Designing a nanobody against a CheY-like receiver domain

The surface this nanobody covers is made of helices and adjoining loops, with charged and polar side chains set among hydrophobic ones. It belongs to a CheY chemotaxis protein, or CheY-like receiver domain, from Algoriphagus.

Target sequence: MAIKRILILDDDPISILISKKRLEAEGILNDEIAYESFTDPKEAISFFQNREEENYYDFLLLDINMPEIDGFQFLNRIEPLKPKNLKVFLLSSSISPNHIEIATQYSLIKHQFTKPLDENNLRIFKTHFNME

Starting nanobody: QVQLVESGGGLVQPGGSLRLSCAASGFTFSPHWMGWYRQAPGKQRELVARFESDGYTNYADSVKGRFTISGDNAKNTVYLQMNSLKPEDTAVYYCNAIGRSPSDPSDLTSYWGQGTQVTVSS

Computed backbone of the complex, before any changes:
């Protein structure tokens, strides 16, 4: 039986903490939900290369603007792995029409959120999270 | 003003080869990555190959071993060498670039060429 897991990839540890606390306050992240975070996209790539897909339903909050490897370049590395049981949610300081257009190229992306996660963003996330 | 100009499309017999080129101009900073997508009539646009500024490449499974993407970062140009062409490779091939907007360098923007027709038929 696969376990739900929340993953966050963001180069800013403060942004990670804020997102984690918002998910906890809404009861989405709790003791029954696995959790992992990364500040380095190279570490996250390695994690996805070695993950046991059959054991998890993964929900990734992915920052777009990161140094060296941006969020879309991260997805370029992940797509060839043909990941199963993975839903991606972009997280950015603002939603630009250009990011929306780029995001249409990636079927893994389910939604784009603005930082910080607010009640509306969390409601949308819950819809996807509860479908598994 | 950012412009992408494709060239090298045409008609070729099965088993033949073509080389596509795409030159980007108008970028203040080199694109983060460039690549090729293709669209056959009645089908969705699909990725063919990507070339990132650090040399990282990836390919659609359907073209691995037959197509090679390469780039010249000094010219902001990407090339697609297409060998062992099959009728199912027939499509309009679009160059794509992702890079920082000249007017707002903090904004990543997607740019597309007008496309070049590749037809593989006997």
């Amino acid at each position: 039986m696969a376990i739900k897991r929340i993953l966050i990839l963001d180069d800013d540890p403060i942004s990670i903490l804020i997102s984690k606390k918002r998910l906890e306050a809404e009861g989405i992240l709790n003791d029954e939900i696995a959790y992992e975070s990364f500040t380095d996209p190279k570490e996250a790539i390695s994690f996805f290369q070695n993950r046991e897909e059959e054991n998890y339903y993964d929900f990734l909050l992915l920052d777009i603007n990161m140094p060296e490897i941006d969020g879309f370049q991260f997805l370029n590395r992940i797509e060839p792995l043909k990941p199963k049981n993975l839903k991606v949610f972009l997280l950015s300081s603002s939603i630009s029409p250009n990011h929306i257009e780029i995001a249409t190229q990636y079927s893994l992306i389910k939604h784009q959120f603005t930082k910080p996660l607010d009640e509306n963003n969390l409601r949308i996330f819950k819809t996807h999270f509860n479908m598994e | 003003q950012v412009q992408l100009v494709e060239s090298g499309g045409g008609l070729v017999q099965p088993g033949g080869s073509l080389r596509l080129s795409c030159a980007a101009s108008g970028f203040t900073f080199s694109p983060h990555w460039m690549g090729w997508y293709r669209q056959a009539p009645g089908k969705q646009r699909e990725l063919v190959a990507r070339f990132e500024s650090d040399g990282y490449t990836n390919y659609a499974d359907s073209v691995k071993g037959r197509f090679t993407i390469s780039g010249d970062n000094a010219k902001n140009t990407v090339y697609l060498q297409m060998n062992s062409l099959k009728p199912e490779d027939t499509a309009v091939y679009y160059c794509n670039a992702i890079g920082r907007s000249p007017s707002d360098p903090s904004d990543l923007t997607s740019y597309w060429g007008q496309g070049t027709q590749v037809t593989v038929s006997s």

Every structure and every verdict on binding here comes from computation, not from experiment. Residues are numbered sequentially along each chain, without an antibody numbering scheme. Mutations are always in the binder, and each variant is compared with the template, the best design up to that point.

1. Does Arg50Val cost us anything in predicted binding? Yes, a great deal. In CDR2, Arg50 packs against and hydrogen-bonds to the target's Asn76, and forms a salt bridge with its Glu79. With valine, the complex cannot be placed with confidence. A short, branched side chain probably lacks the reach this position needs.

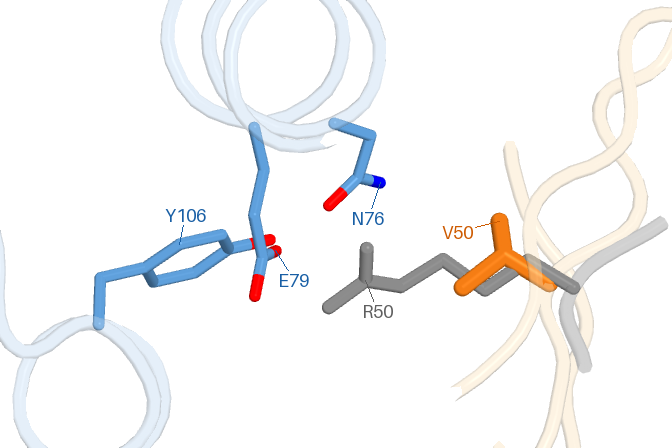
Arg50Val beside Asn76, Glu79 and Tyr106, with the old side chain gray, the new one orange and target residues blue. These views use one predicted model apiece and draw its polar contacts as dashes; the text goes by what most predictions agree on, which may be fewer bonds.

2. How would you characterise the impact of His32Arg with Trp33Glu on the bound state? It is predicted to be strongly destabilised. Both original CDR1 residues rest on the target's Gln73, and His32 also hydrogen-bonds to its Asp70. Replacing the two rings with flexible, charged side chains leaves no reliable pose, and we cannot tell which mutation is responsible.

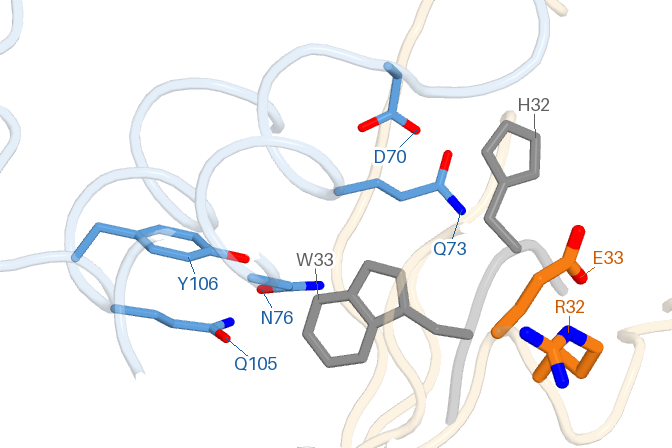
His32Arg and Trp33Glu, overlaid on the template's pose near the target's Asp70, Gln73 and Asn76.

3. Is Ser110Asn worth synthesizing if the goal is tighter binding? Probably not, since predicted binding looks about the same. In CDR3, asparagine keeps serine's packing on the target's Ile102 but drops its hydrogen bond to Gln105. The binder's Arg100 gains one to the target's Asn65, which may even out the exchange. The template stays.

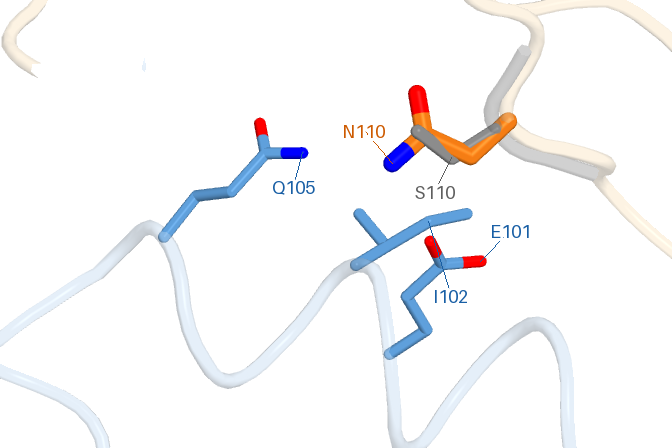
Ser110Asn with the target's Glu101, Ile102 and Gln105.

4. Which direction does predicted binding move with Leu108Tyr? Upward. The CDR3 leucine packs only on the target's Asp70. Tyrosine also reaches its Ile64, Phe72, His99 and Ile102, hydrogen-bonds to Asp70, and bonds through the backbone to Asn98. A large ring with a polar tip seems to suit this partly hydrophobic patch, outweighing contacts that the binder's Asp107 and Thr109 lose with the target's Asn98. This variant becomes the template.

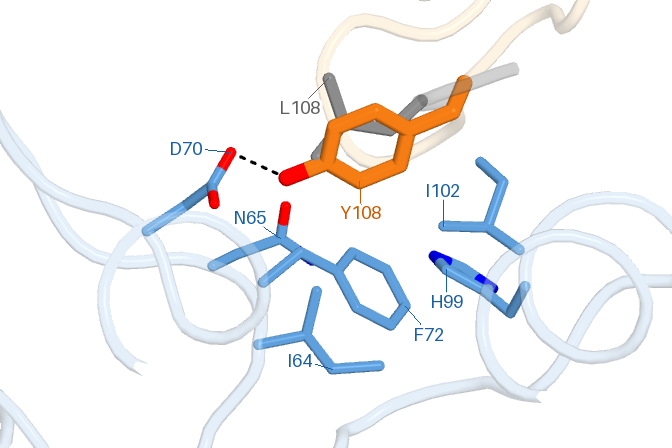
Leu108Tyr among the target's Ile64, Asp70, Phe72, His99 and Ile102.

5. Does the Glu52Ser variant lose affinity for the target? Yes, the predicted loss is large. In CDR2, Glu52 hydrogen-bonds to the target's Gln73 and Asn76 and pairs with its Arg77. Serine, short and uncharged, holds no lasting contact. The binder's Trp33 and Arg50 also let go of the target's Gln73 and Asn76 respectively, and new hydrogen bonds elsewhere apparently fail to compensate.

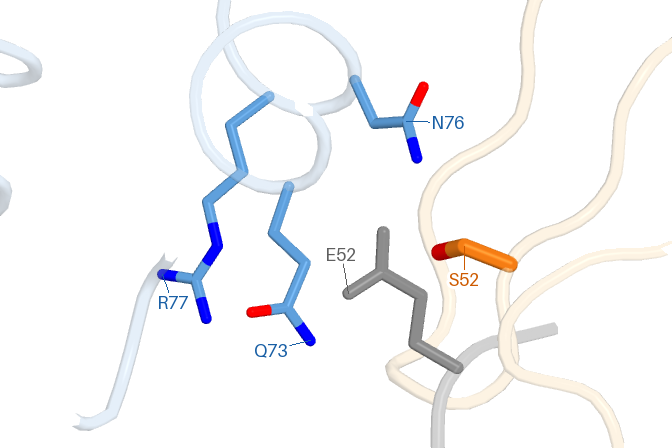
Glu52Ser facing the target's Gln73, Asn76 and Arg77.

6. Is predicted binding worse or better with Tyr56Asp? Much worse. The CDR2 tyrosine lies against the target's Arg77 and hydrogen-bonds to the backbone of its Asn76. An acid might seem a natural partner for arginine, yet the variant has no dependable pose. The ring's broad packing surface is probably more useful here than another negative charge.

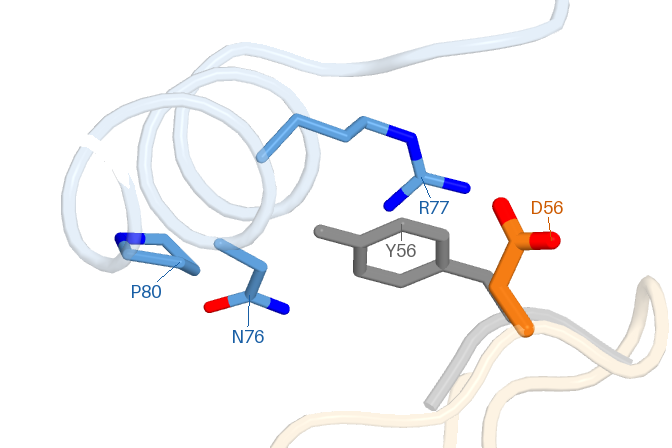
Tyr56Asp, overlaid on the template's pose beside the target's Asn76, Arg77 and Pro80.

7. Does Asp54Leu cost us anything in modelled binding? Yes, binding weakens. Asp54 gives CDR2 another salt bridge to the target's Arg77, whereas leucine only grazes that residue and Gln73. The binder's Asn58 gains a hydrogen bond to the target's Glu79, but this seems a poor exchange for the charge pair.

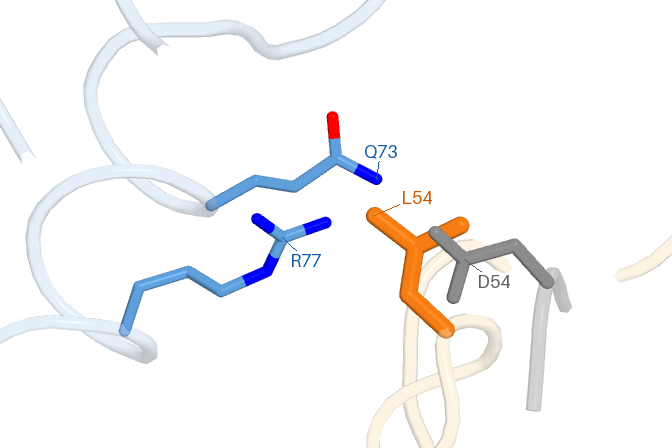
Asp54Leu near the target's Gln73 and Arg77.

8. What does Ser110Asp do to the bound state? It is predicted to destabilise it severely. In the current template, Ser110 only brushes the target's Glu101 and Ile102, so there is little contact to lose. Yet aspartate leaves the binding arrangement uncertain. Repulsion from Glu101 is a likely cause, since asparagine, similar in size but neutral, was tolerated earlier.

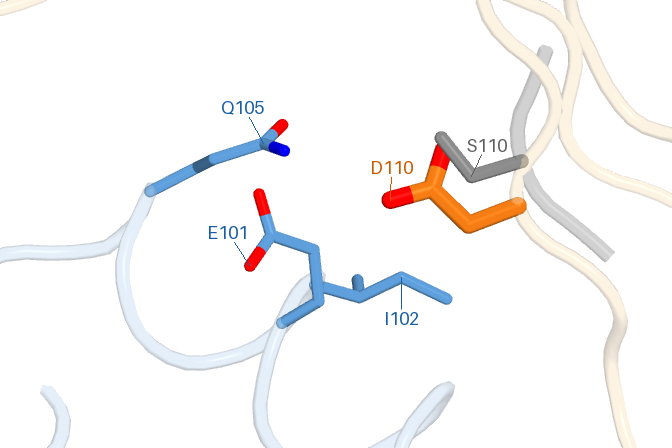
Ser110Asp with the target's Glu101, Ile102 and Gln105.

9. Is the variant combining Tyr56Phe and Ser110Asn worth making for tighter binding? Likely yes, as predicted binding improves. Phe56 gives up the hydrogen bond to the target's Asn76 backbone but still packs on its Arg77. Asn110 now hydrogen-bonds to the target's Glu101 and packs on Ile102, while the binder's Ser106 loses a backbone bond to the target's Asn65. Ser110Asn alone was neutral on an earlier template, so neither mutation can claim the gain. Both enter the template.

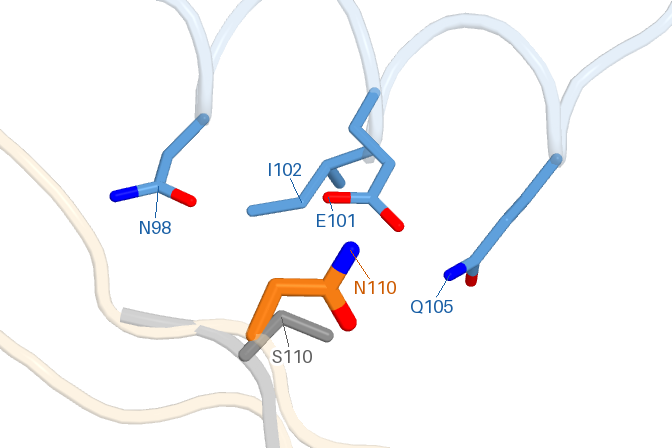
Ser110Asn with the target's Asn98, Glu101, Ile102 and Gln105.

10. Which way does predicted binding move with Glu52Ser on this new template? Downward. Serine again keeps none of glutamate's contacts with the target's Gln73, Asn76 and Arg77. The binder's Phe56 picks up packing on the target's Asn76 and Pro80, which may explain why the drop is smaller than before.

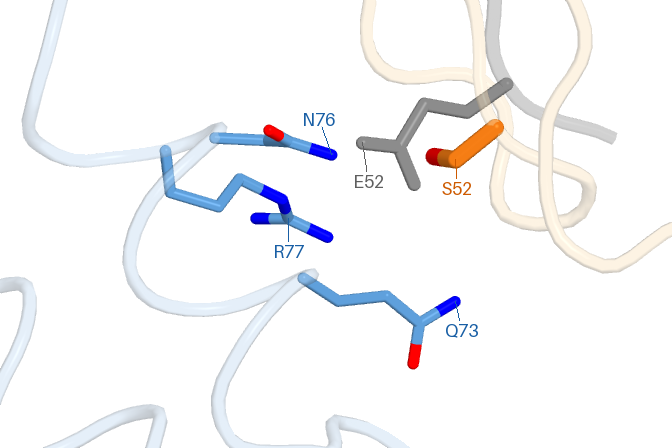
Glu52Ser beside the target's Gln73, Asn76 and Arg77.

11. Does Asp54Glu with Asn96Gln lose affinity? Yes, predicted affinity falls sharply. Each mutation lengthens a side chain by one carbon. Glu54 fails to keep the salt bridge to the target's Arg77, while Gln96 in CDR3, like the asparagine before it, hardly meets the target's Gln105. The contacts point to position 54, suggesting that length matters as well as charge, but neither mutation is tested alone.

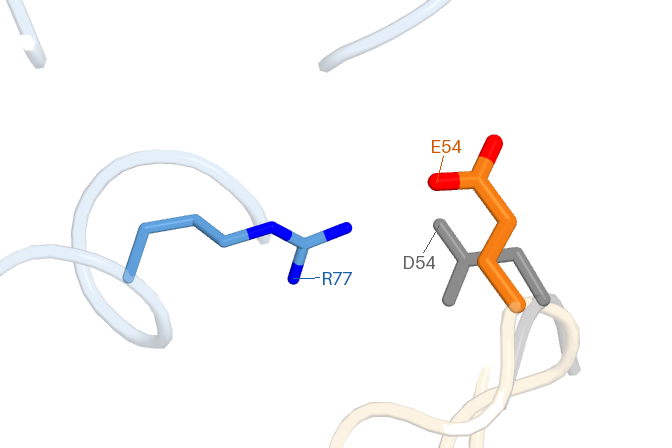
Asp54Glu near the target's Arg77.

12. Is binding expected to be worse or better with Phe56Tyr and Asn110Glu? Far worse. The template's Phe56 packs on the target's Arg77, and Asn110 contacts its Glu101 and Ile102; the variant settles into no trustworthy pose. Earlier templates accommodated Tyr56, so suspicion falls on placing an acid beside the target's Glu101, although this pair cannot prove it.

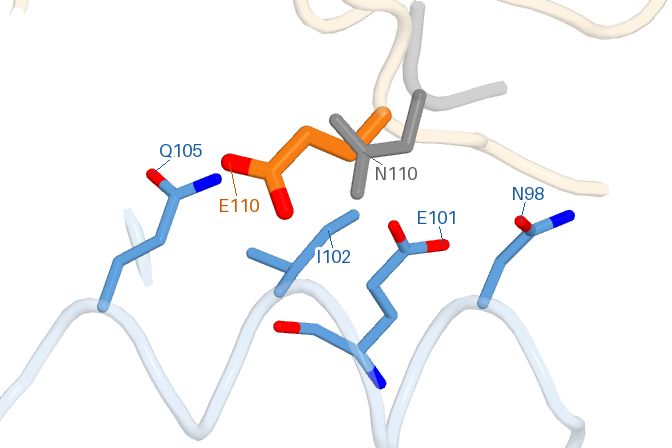
Asn110Glu, overlaid on the template's pose near the target's Glu101, Ile102 and Gln105.

13. Does Trp33Ile cost us any predicted binding? No, it brings a large gain. Tryptophan packs on the target's Phe72 and Gln73, and isoleucine keeps only Gln73. However, the binder's His32 and Glu52 now pack on Gln73 too, and its Arg50 hydrogen-bonds to the target's Gln105 backbone. The smaller hydrophobic side chain may let its neighbours sit closer. This variant becomes the template.

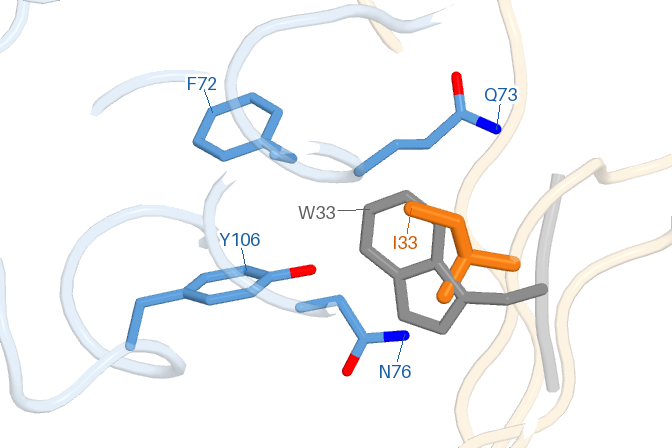
Trp33Ile with the target's Phe72, Gln73, Asn76 and Tyr106.

14. How do Asp107Glu and Tyr108Gly together affect the bound state? They are predicted to destabilise it. Glu107 loses aspartate's hydrogen bond to the target's Ser96. Gly108 makes backbone hydrogen bonds to the target's Asn98 and His99, but has no side chain to fill the patch around Ile64, Phe72 and Ile102. Either loss could contribute.

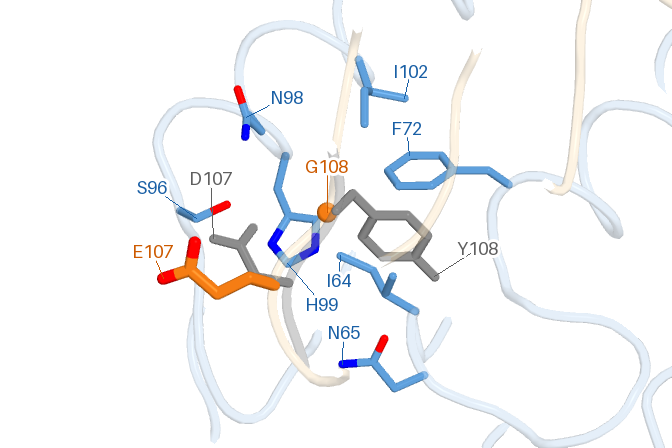
Asp107Glu and Tyr108Gly among the target's Ile64, Phe72, Ser96, Asn98, His99 and Ile102.

15. Is Phe56Glu worth synthesizing for tighter binding? No, it is predicted to bind much more weakly. Phenylalanine packs on the target's Asn76 and Arg77, while glutamate finds no stable partner. The binder shifts, and its Ser106 and Trp112 lose hydrogen bonds to the target's Asn65 and Glu101. As with aspartate, an acid seems unable to stand in for the ring.

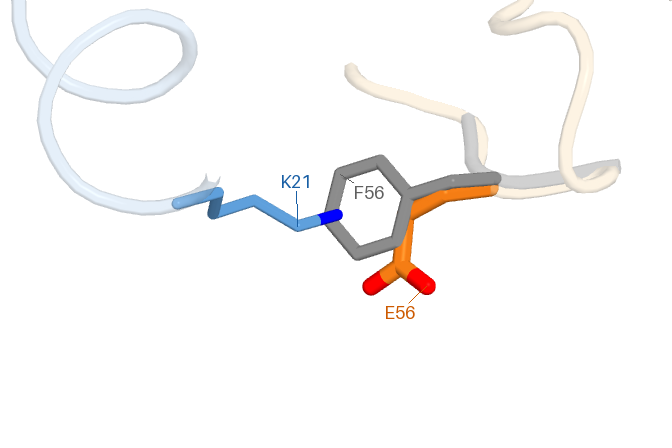
Phe56Glu near the target's Lys21, with the template overlaid on the variant's pose.

16. Which direction does predicted binding take with Asp54Lys? Steeply downward. Lysine puts a positive charge where aspartate paired with the target's Arg77, and no convincing pose emerges. Attraction has probably turned into repulsion.

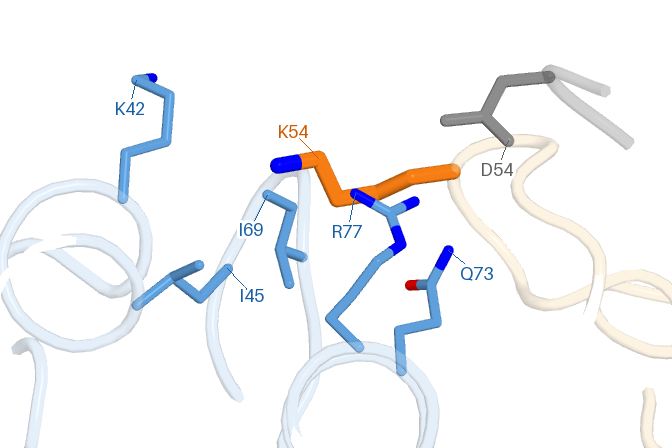
Asp54Lys, overlaid on the template's pose near the target's Lys42, Gln73 and Arg77.

17. Does the Arg50Met variant lose affinity? No, predicted affinity is roughly preserved. Methionine still packs on the target's Asn76, but gives up arginine's hydrogen bonds, its salt bridge to Glu79 and its packing on Tyr106. The binder's Asn58 loses hydrogen bonds as well, so the contacts do not readily explain the result. Set beside valine on the starting design, it suggests that reach matters more than charge. The template keeps Arg50.

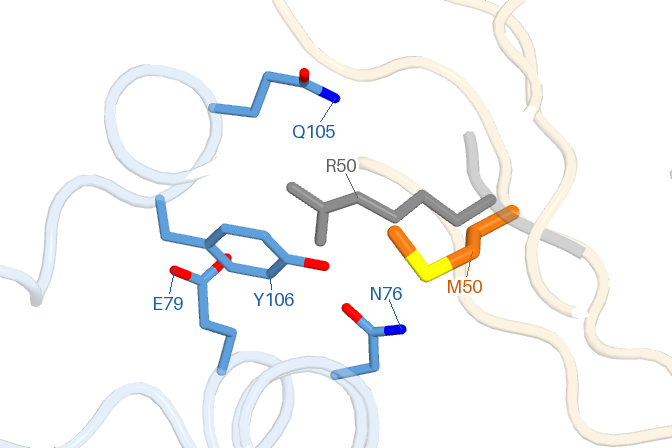
Arg50Met with the target's Asn76, Glu79, Gln105 and Tyr106.

The best design overall is variant 13, carrying Trp33Ile, Tyr56Phe, Leu108Tyr and Ser110Asn. It is predicted to bind far better than the starting nanobody, with a confidently modelled interface.

Final nanobody: QVQLVESGGGLVQPGGSLRLSCAASGFTFSPHIMGWYRQAPGKQRELVARFESDGFTNYADSVKGRFTISGDNAKNTVYLQMNSLKPEDTAVYYCNAIGRSPSDPSDYTNYWGQGTQVTVSS

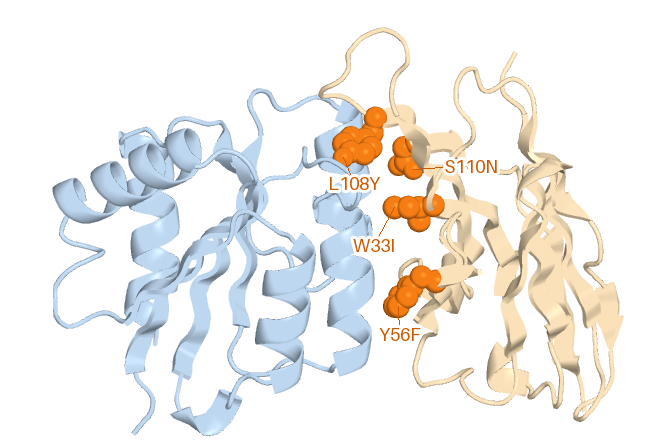
The final complex, with the target pale blue, the binder pale orange and the side chains that differ from the start as orange spheres.

So what does this target want from a binder? Around its Gln73, Asn76 and Arg77, the predictions favor a CDR2 with glutamate at 52, aspartate at 54 and an aromatic ring at 56. Binder position 50 appears to need a long side chain, either arginine or methionine, and position 33 does better with isoleucine than with tryptophan.

In CDR3, the predictions favor tyrosine at 108, filling the patch lined by the target's Ile64, Phe72, His99 and Ile102 while bonding to its Asp70. Binder position 110 suits a neutral polar residue, such as asparagine, beside the target's Glu101.

They argue against acids at binder positions 56 and 110, valine at 50, serine at 52, and leucine or lysine at 54. Charged residues at 32 and 33, glutamate at 54 and glycine at 108 also look unfavorable, though these appear only in paired mutations.